The target is a lysine methyltransferase from Cyanophyceae.

Target sequence: MLIVGNTNLKGRGVFAQKRFLKGEIIERVPVVVIPAEQVEFLDKTLLGNYYYDWEDKAAAIALGLSSLINHSYHPNSYYVKKFADRELDLIAYRDIEAAEEITANYNGSPDDKSPIWFEVVDEIFSIN

Starting antibody Fv, numbered sequentially along each chain: VH: EVQLVQSGAEVKKPGESLKISCKGSGYTYRMPWAGWVRQMPGKGLEWMGMIDMFEGDIYYSEKFKVQVTISADKSISTAYLQWSSLKASDTAMYYCARAPKGMGPRFQYWGQGTLVTVSS VL: DIVMTQTPLSLSVTPGQPASISCRSSQSVVDSNGDTFLHWYLQKPGQSPQLLIYEASNRFSGVPDRFSGSGSGTDFTLKISRVEAEDVGVYYCMQALQAPLTFGQGTKVEIK

Structure prediction before any mutation:
């Protein structure tokens, strides 16, 4: 159970409506895969902020609330890309209480302290 | 590259209206926050407020809330700051800046500034 | 409102020597996830501000490694290991945890 709410200065965010235990699948969603040659057009739209890197330089739009989660360098979740199934799993990285905001590291790994795309000079990145 | 170009310097009299602009180019939709920052002569930076260019959320510093209006025209990637009636105390440099939203505002791109001079 | 207090307000440094600037917030600028919403800007003479350090300790793209940030909670420090002529200007800390966003008063750094 997930709900969209305001995070004040981060825009909208996704919040837990129940407790999730470490390792629990928070959300499993289908994705729309965008071929590599079309990704440059996504980058010229708002969807440039919401897609995930996919295989073969393609991009994926997750058809669920996972597309709206905010970044944290101290996340409580991470995502697993299931290329063959065209799905994305959002998984609890630690126990998450009801009413907590669900966050992930946009670099793709909870421990990665590297800059993310909007923290670097005008380079095009995606959620890894 | 994101670039922010502000409208030119203004010399105005007290009581006149003014609307200054900040036009973005590049991937400005990846930087939805458009903020306005005042710098009075010889003074520090003051955050006036900001607008989400696309979702329309507006935040004002309480000090400026009744003094100015912040607006945007997302179709031309332009943010605006306007006064209905200028005072001499509005004489300052006004900067626009853009920030991402998913991790809170950090102003990564700044316009060149618009000097507003209000004198009799 | 979160008040940001910088010390010193002015700093005169011999070239090649270190500089250290303190920023203290009236309340924590760390959110419930543990992310720190404290950023540093440099305004060089006659220029617009530029982002230097974000989230207390991360150098923004293109910022030389002689700049470093540290701290947590309410107490933060910006250090320049070896001041160069191009580093002159006014340094500002800013909190972005909550509206209104607030800047420190600024620290003017000069070469003597």
């Amino acid at each position: 159970m997930l709900i969209v709410g305001n995070t004040n200065l981060k825009g909208r965010g996704v919040f837990a409506q129940k407790r999730f235990l470490k390792g629990e699948i928070i959300e499993r969603v289908p994705v729309v895969v965008i071929p590599a040659e079309q990704v440059e057009f996504l980058d010229k739209t708002l969807l440039g902020n919401y897609y995930y890197d996919w295989e073969d330089k393609a991009a994926a739009i997750a058809l669920g609330l996972s597309s709206l989660i905010n970044h944290s360098y101290h996340p409580n979740s991470y995502y697993v890309k299931k290329f063959a199934d065209r799905e994305l799993d959002l998984i609890a990285y630690r126990d998450i209480e009801a009413a907590e905001e669900i966050t992930a590291n946009y670099n793709g790994s909870p421990d990665d302290k590297s800059p993310i795309w909007f923290e670097v000079v005008d380079e095009i990145f995606s959620i890894n | 590259e994101v670039q922010l170009v502000q409208s030119g310097a203004e010399v105005k009299k007290p009581g006149e209206s003014l609307k200054i602009s900040c036009k973005g180019s590049g991937y400005t939709y990846r930087m939805p926050w458009a903020g306005w920052v005042r710098q009075m002569p010889g003074k520090g930076l003051e955050w006036m407020g900001m607008i989400d260019m696309f979702e329309g959320d507006i935040y004002y510093s309480e000090k400026f809330k009744v003094q100015v209006t912040i607006s945007a025209d997302k179709s031309i990637s332009t943010a605006y700051l306007q006064w209905s009636s200028l005072k001499a105390s509005d004489t300052a440099m006004y900067y626009c800046a853009r920030a991402p939203k998913g991790m809170g505002p950090r102003f990564q791109y700044w316009g060149q500034g618009t000097l507003v001079t209000v004198s009799s | 409102d979160i008040v940001m207090t910088q010390t010193p307000l002015s700093l005169s440094v011999t070239p090649g020597q270190p500089a250290s600037i303190s920023c203290r917030s009236s309340q924590s600028v760390v959110d419930s996830n543990g992310d720190t919403f404290l950023h540093w800007y440099l305004q060089k003479p006659g220029q617009s501000p530029q982002l230097l350090i974000y989230e207390a300790s991360n150098r923004f793209s293109g910022v030389p490694d002689r700049f470093s940030g540290s701290g947590s909670g309410t107490d933060f420090t910006l250090k320049i290991s070896r001041v160069e002529a191009e580093d002159v200007g006014v340094y500002y800390c800013m909190q972005a945890l909550q509206a209104p966003l607030t800047f420190g008063q600024g620290t003017k750094v000069e070469i003597k």

All structures and binding outcomes here are computed by a model rather than measured.

## Design 1: heavy-chain 30 and 33, light-chain 33

Heavy-chain R30->G and W33->S accompany light-chain N33->G. The arginine forms a salt bridge with target D43, hydrogen-bonds to the G48 and F125 backbones and rests against W117; the other two only graze the target. Predicted affinity falls relative to the start. The pose shifts and G30 retains only faint contact, though no single swap can be blamed.

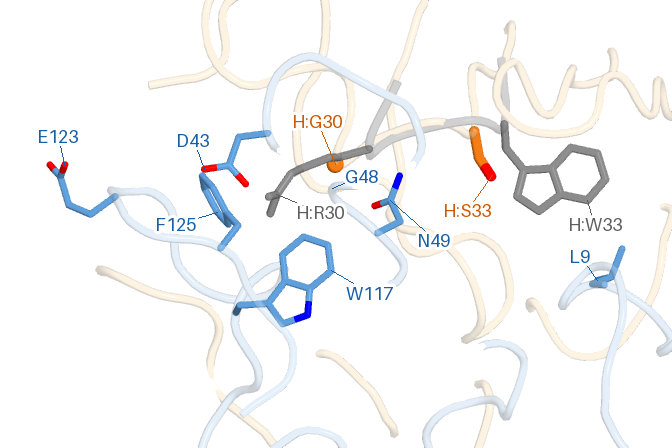
Heavy-chain R30->G and W33->S near target L9, D43 and W117, with old side chains gray, new ones orange and target residues blue. Throughout, dashed lines are the polar contacts of just the one model drawn; the text counts only contacts that most of the models share.

## Design 2: heavy-chain 30

Heavy-chain R30->Q alone replaces the salt-bridge partner of target D43. Predicted affinity holds steady, and the start remains the best design so far. Glutamine hydrogen-bonds to the target's D43 backbone and still meets W117, suggesting that a long polar side chain suffices without the charge.

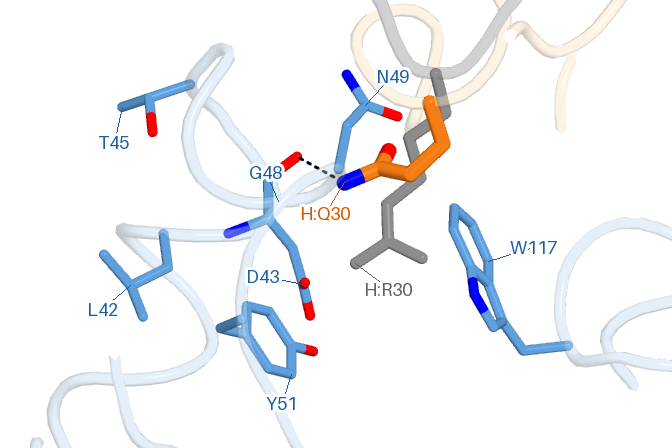
Heavy-chain R30->Q beside target D43 and W117.

## Design 3: heavy-chain 102

Heavy-chain G102->K adds a side chain where glycine offers only a backbone hydrogen bond to target H71. The modelled interface improves, and the swap is kept. Lysine preserves that bond, lies against target Y50 and Y106, and hydrogen-bonds to N70, Y106 and the L68 and I69 backbones. Its hydrocarbon stem probably suits the rings while its amine reaches oxygen acceptors.

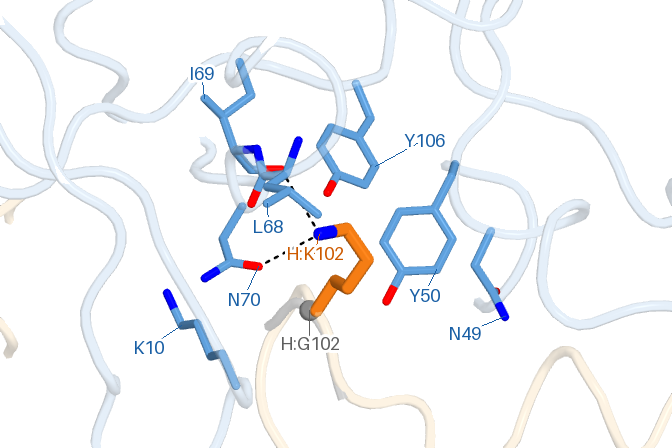
Heavy-chain G102->K among target Y50, L68, I69, N70 and Y106.

## Design 4: light-chain 31

Light-chain D31->E lengthens an acid that pairs with target K10. The design is level by the score and is not adopted. Glutamate only brushes that lysine, so the salt bridge seems dispensable.

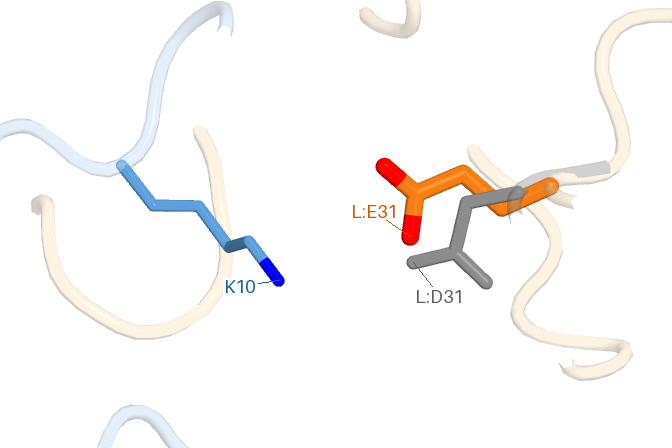
Light-chain D31->E beside target K10.

## Design 5: heavy-chain 101, light-chain 33

Heavy-chain K101->Y replaces a contact with target K10 and G11, while light-chain N33->I alters a residue loosely touching target H74 and E101. Predicted affinity decreases, and both are dropped. Tyrosine keeps the same partners and isoleucine meets target E101, but heavy-chain K102 loses its backbone bond to target H71. Greasier side chains may suit these charged neighbours poorly.

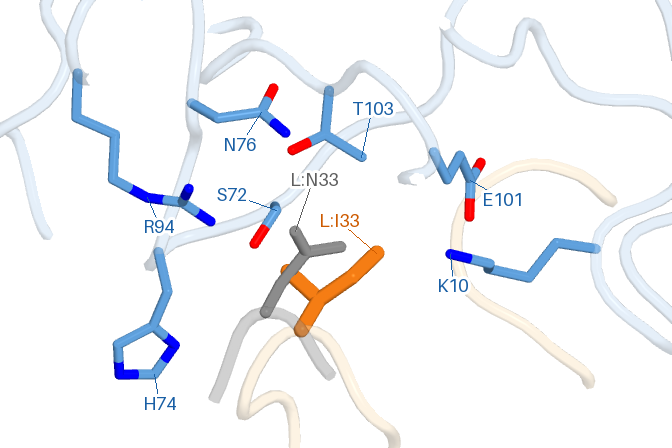
Light-chain N33->I near target S72, H74 and E101.

## Design 6: heavy-chain 33, 102 and 105

The heavy-chain swaps are W33->E, K102->F and P105->T. The tryptophan and proline both contact target L9, and the lysine hydrogen-bonds around target N70. This design is far inferior by the score and is discarded. No reliable pose emerges, so new contacts cannot be read; disturbing two patches at once is a plausible cause.

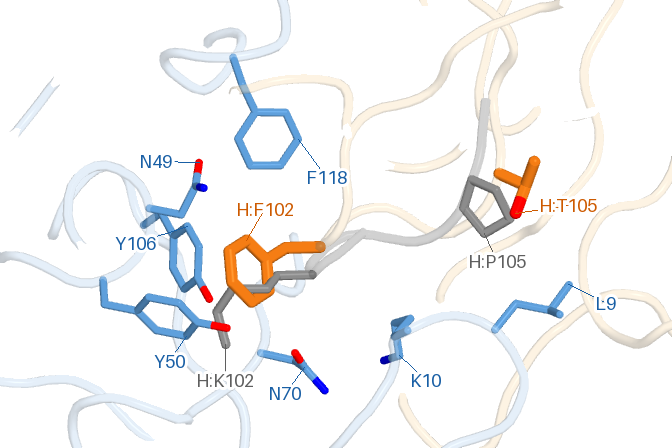
Heavy-chain K102->F and P105->T with target L9, Y50 and Y106.

## Design 7: light-chain 34 and 54

Light-chain G34->D and Y54->V come together. The glycine's backbone bonds to target H74, and the framework tyrosine touches and hydrogen-bonds to target E119. Predicted affinity is about unchanged, and neither is kept. Aspartate retains the backbone bond while valine loses contact, hinting that the tyrosine contributes little in this pose.

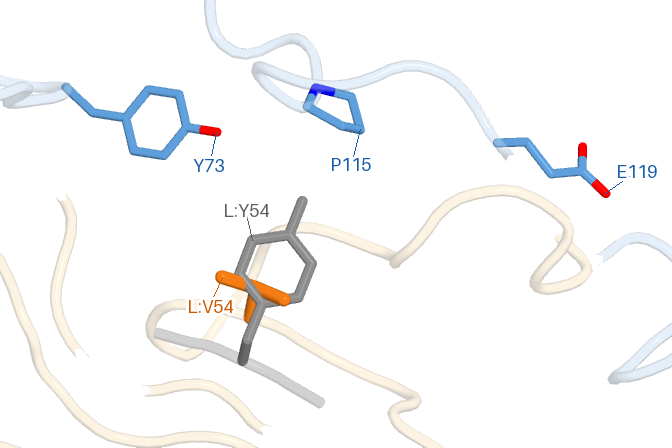
Light-chain Y54->V near target Y73, P115 and E119.

## Design 8: heavy-chain 100, light-chain 54

Light-chain Y54->V again removes a partner of target E119, now with heavy-chain P100->N, where proline lies against target F118. The modelled interface neither improves nor deteriorates, so the best design so far stands. Asparagine stays against target F118 and bonds to N49, perhaps offsetting contacts lost elsewhere.

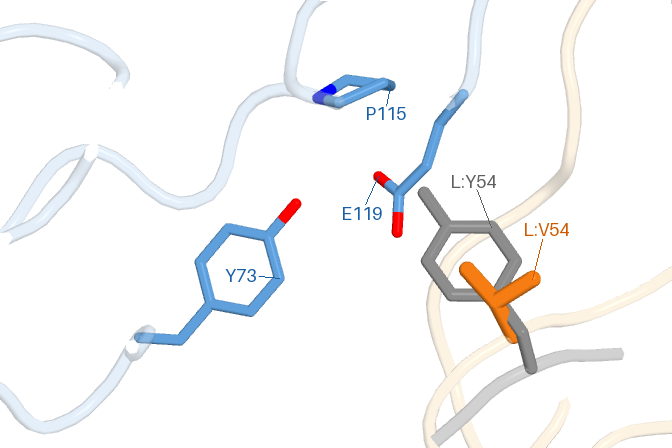
Light-chain Y54->V with target P115 and E119.

## Design 9: heavy-chain 28 and 103

Heavy-chain T28->H changes a residue without stable contacts, and heavy-chain M103->A trims one touching target H71, Y106, I116 and F118. Predicted affinity rises, and both carry forward. Histidine also finds no lasting partner, while alanine still meets target H71 and F118. A smaller residue may let the loop settle, but the contacts do not explain the gain and neither swap is isolated.

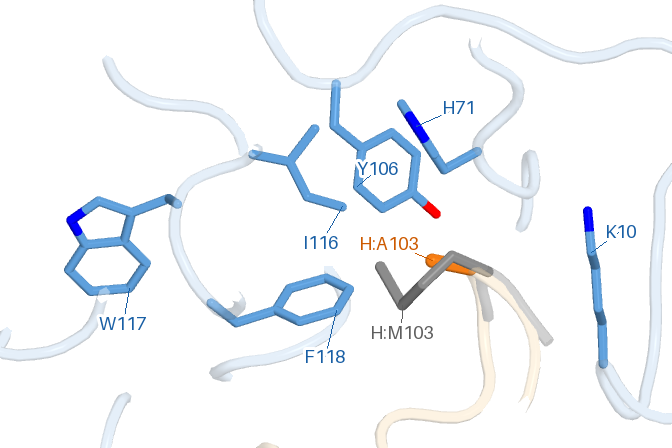
Heavy-chain M103->A among target H71, Y106, I116 and F118.

## Design 10: heavy-chain 54 and 102, light-chain 33

Heavy-chain F54->H and K102->F join light-chain N33->S. The old residues respectively contact target L46, bond to L68, I69 and N70, and skim the H74 region. The modelled interface deteriorates, and none is retained. Histidine still meets target L46. The new phenylalanine fits against target N49, Y50 and Y106 but cannot make lysine's side-chain hydrogen bonds, a likely part of the cost.

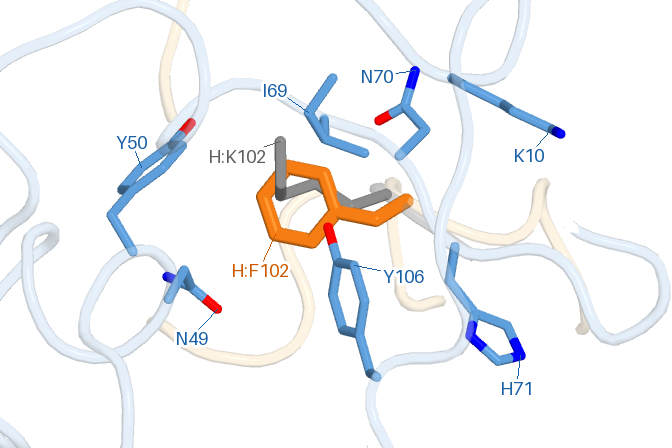
Heavy-chain K102->F among target N49, Y50, N70 and Y106.

## Design 11: heavy-chain 101, light-chain 55

Heavy-chain K101->W and light-chain E55->I replace residues resting on target K10 and Y73, respectively. Predicted affinity falls sharply, and the pair is rejected. Both contacts persist, but heavy-chain E55 and Y59 lose hydrogen bonds to target Y50 and N8. Exchanging two charged residues for hydrophobic ones may unsettle the wider fit.

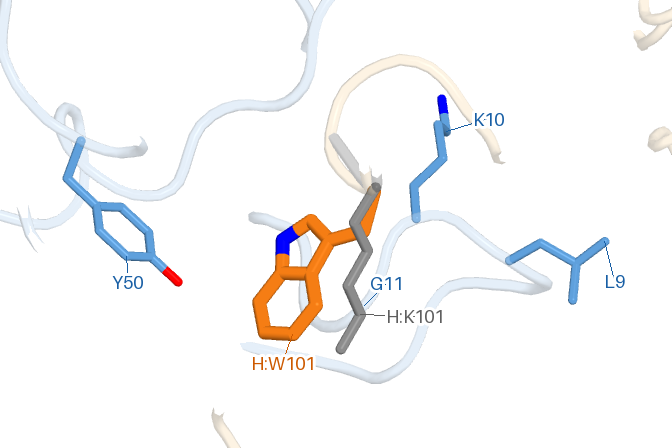
Heavy-chain K101->W near target K10, G11 and Y50.

## Design 12: heavy-chain 100, light-chain 60

Heavy-chain P100->W enlarges a neighbour of target F118, and light-chain F60->R replaces a ring that scarcely reaches target E119. The result is inferior by the score and is set aside. Tryptophan bonds to target N49 and spreads over Y106, I116, W117 and F118, while arginine finds no stable partner. Heavy-chain M31 and K102 each lose some packing, so the large ring may crowd them.

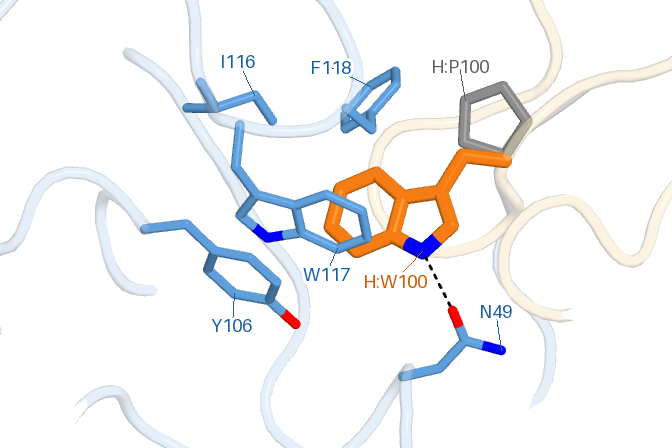
Heavy-chain P100->W among target N49, Y106, W117 and F118.

## Design 13: heavy-chain 102, light-chain 54

Heavy-chain K102->L replaces the lysine bonded around target N70, and light-chain Y54->R the tyrosine bonded to target E119. The modelled interface deteriorates greatly, so both are dropped. Leucine touches target N49, Y106, W117 and F118 but makes no hydrogen bonds. That loss may outweigh the arginine's new salt bridge to target E119.

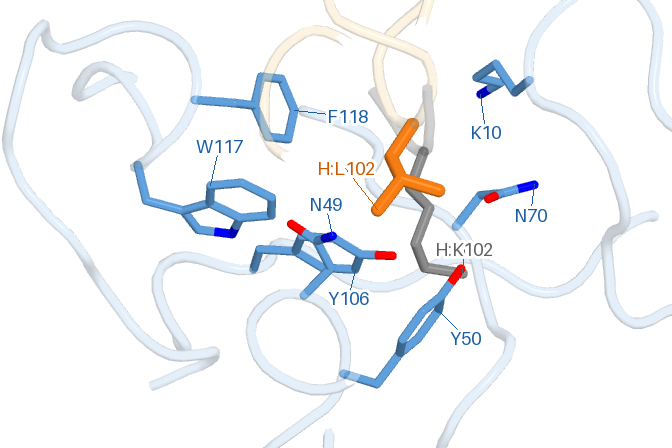
Heavy-chain K102->L near target N70, Y106, W117 and F118.

## Design 14: heavy-chain 102

Heavy-chain K102->G alone removes the side chain that reaches target L68, I69 and N70. Predicted affinity decreases, and lysine stays. Glycine holds only the backbone bond to target H71, supporting the inference that lysine's side chain provides the benefit.

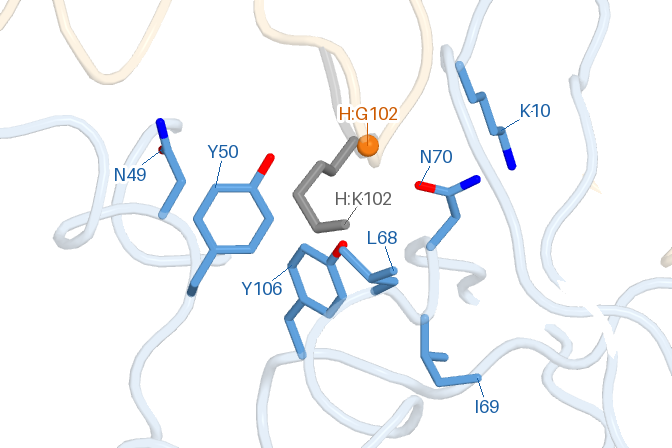
Heavy-chain K102->G with target L68, I69, N70 and Y106.

## Design 15: heavy-chain 57, light-chain 99

Heavy-chain D57->F and light-chain A99->V enlarge residues that lightly touch target G11 and L9, respectively. By the score, this is inferior to the best design so far, which stands. Neither new side chain makes firm contact, and heavy-chain Y59 no longer rests on target L9, so the extra bulk may disturb existing packing.

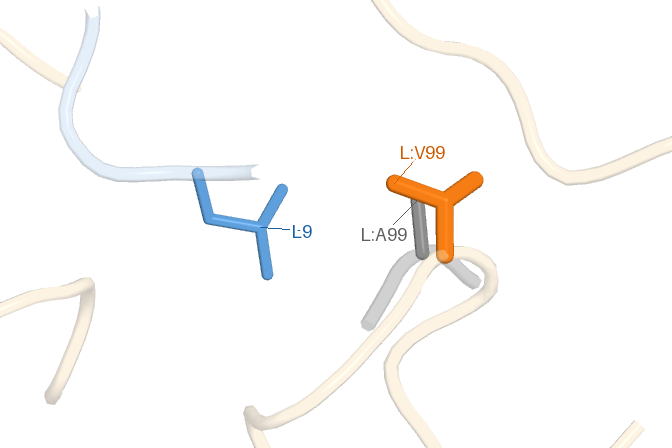
Light-chain A99->V beside target L9.

## Design 16: heavy-chain 28, 29 and 106

The heavy-chain swaps are H28->K, Y29->R and R106->N. The histidine has no stable partner, the tyrosine contacts target K44, T45 and N49, and R106 forms a salt bridge with target E119. Predicted affinity increases, and all three are kept.

In a shifted pose, heavy-chain K28 meets target E119, R29 lies against target D43 and G48, and N106 is free of the target. Heavy-chain R30 loses its salt bridge to target D43 and gains a bond to the Y51 backbone. Positive charge near the two target acids may favor this arrangement, though the swaps cannot be credited separately.

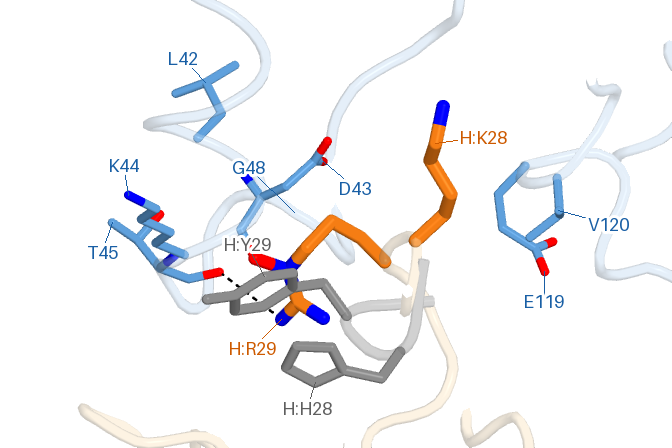
Heavy-chain H28->K and Y29->R near target D43, G48 and E119, with the old binder laid onto the new pose.

## Design 17: heavy-chain 108

Heavy-chain Q108->M replaces a glutamine that grazes target W117. Predicted affinity stays about the same, and the swap is not kept. Methionine settles against target P115 and F118, but heavy-chain R30 loses contacts with target Y51 and W117, possibly cancelling the gain.

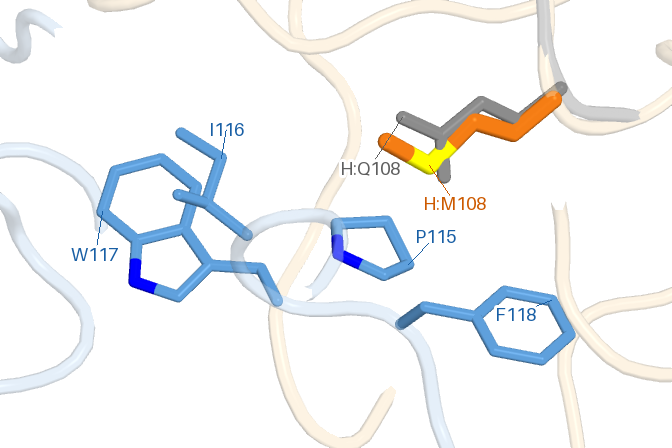
Heavy-chain Q108->M beside target P115, W117 and F118.

## The resulting antibody

Design 16 is the best overall, far superior to the start by the score and with a confidently predicted interface. It carries heavy-chain T28->K, Y29->R, G102->K, M103->A and R106->N, with the light chain unchanged.

Final sequence: VH: EVQLVQSGAEVKKPGESLKISCKGSGYKRRMPWAGWVRQMPGKGLEWMGMIDMFEGDIYYSEKFKVQVTISADKSISTAYLQWSSLKASDTAMYYCARAPKKAGPNFQYWGQGTLVTVSS VL: DIVMTQTPLSLSVTPGQPASISCRSSQSVVDSNGDTFLHWYLQKPGQSPQLLIYEASNRFSGVPDRFSGSGSGTDFTLKISRVEAEDVGVYYCMQALQAPLTFGQGTKVEIK

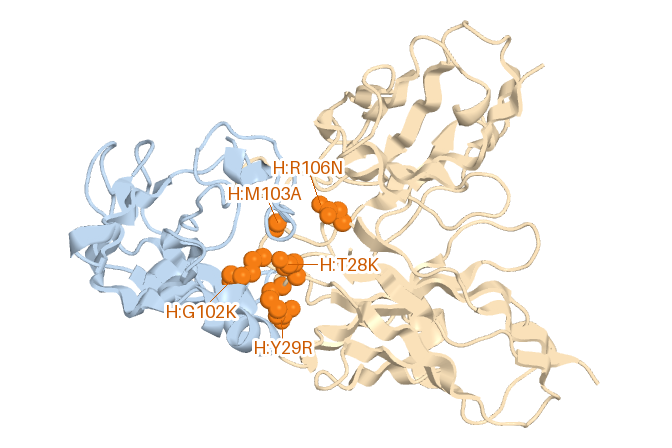
The final complex, with the target pale blue, the binder pale orange and side chains that differ from the start as orange spheres.

## What the predictions favor

The clearest preference is lysine at heavy-chain 102, lying against target Y50 and Y106 and hydrogen-bonding around N70. Glycine there lowers predicted affinity, as does every combination containing phenylalanine or leucine at that position.

On evidence from combined swaps, the predictions also favor alanine at heavy-chain 103 and basic residues at heavy-chain 28 and 29, near target E119 and D43, together with asparagine at heavy-chain 106. Heavy-chain 30 accepts a long polar residue, arginine or glutamine, in the starting pose. The final model also holds target L9 with heavy-chain W33, M50, Y59 and P105, and the target's S72 to H74 loop through hydrogen bonds from light-chain G34 and D35.

The predictions argue against adding large aromatic residues at heavy-chain 57, 100 or 101, although each is tested only alongside another swap. Extra packing or a new salt bridge does not reliably raise predicted affinity when existing contacts are lost in exchange.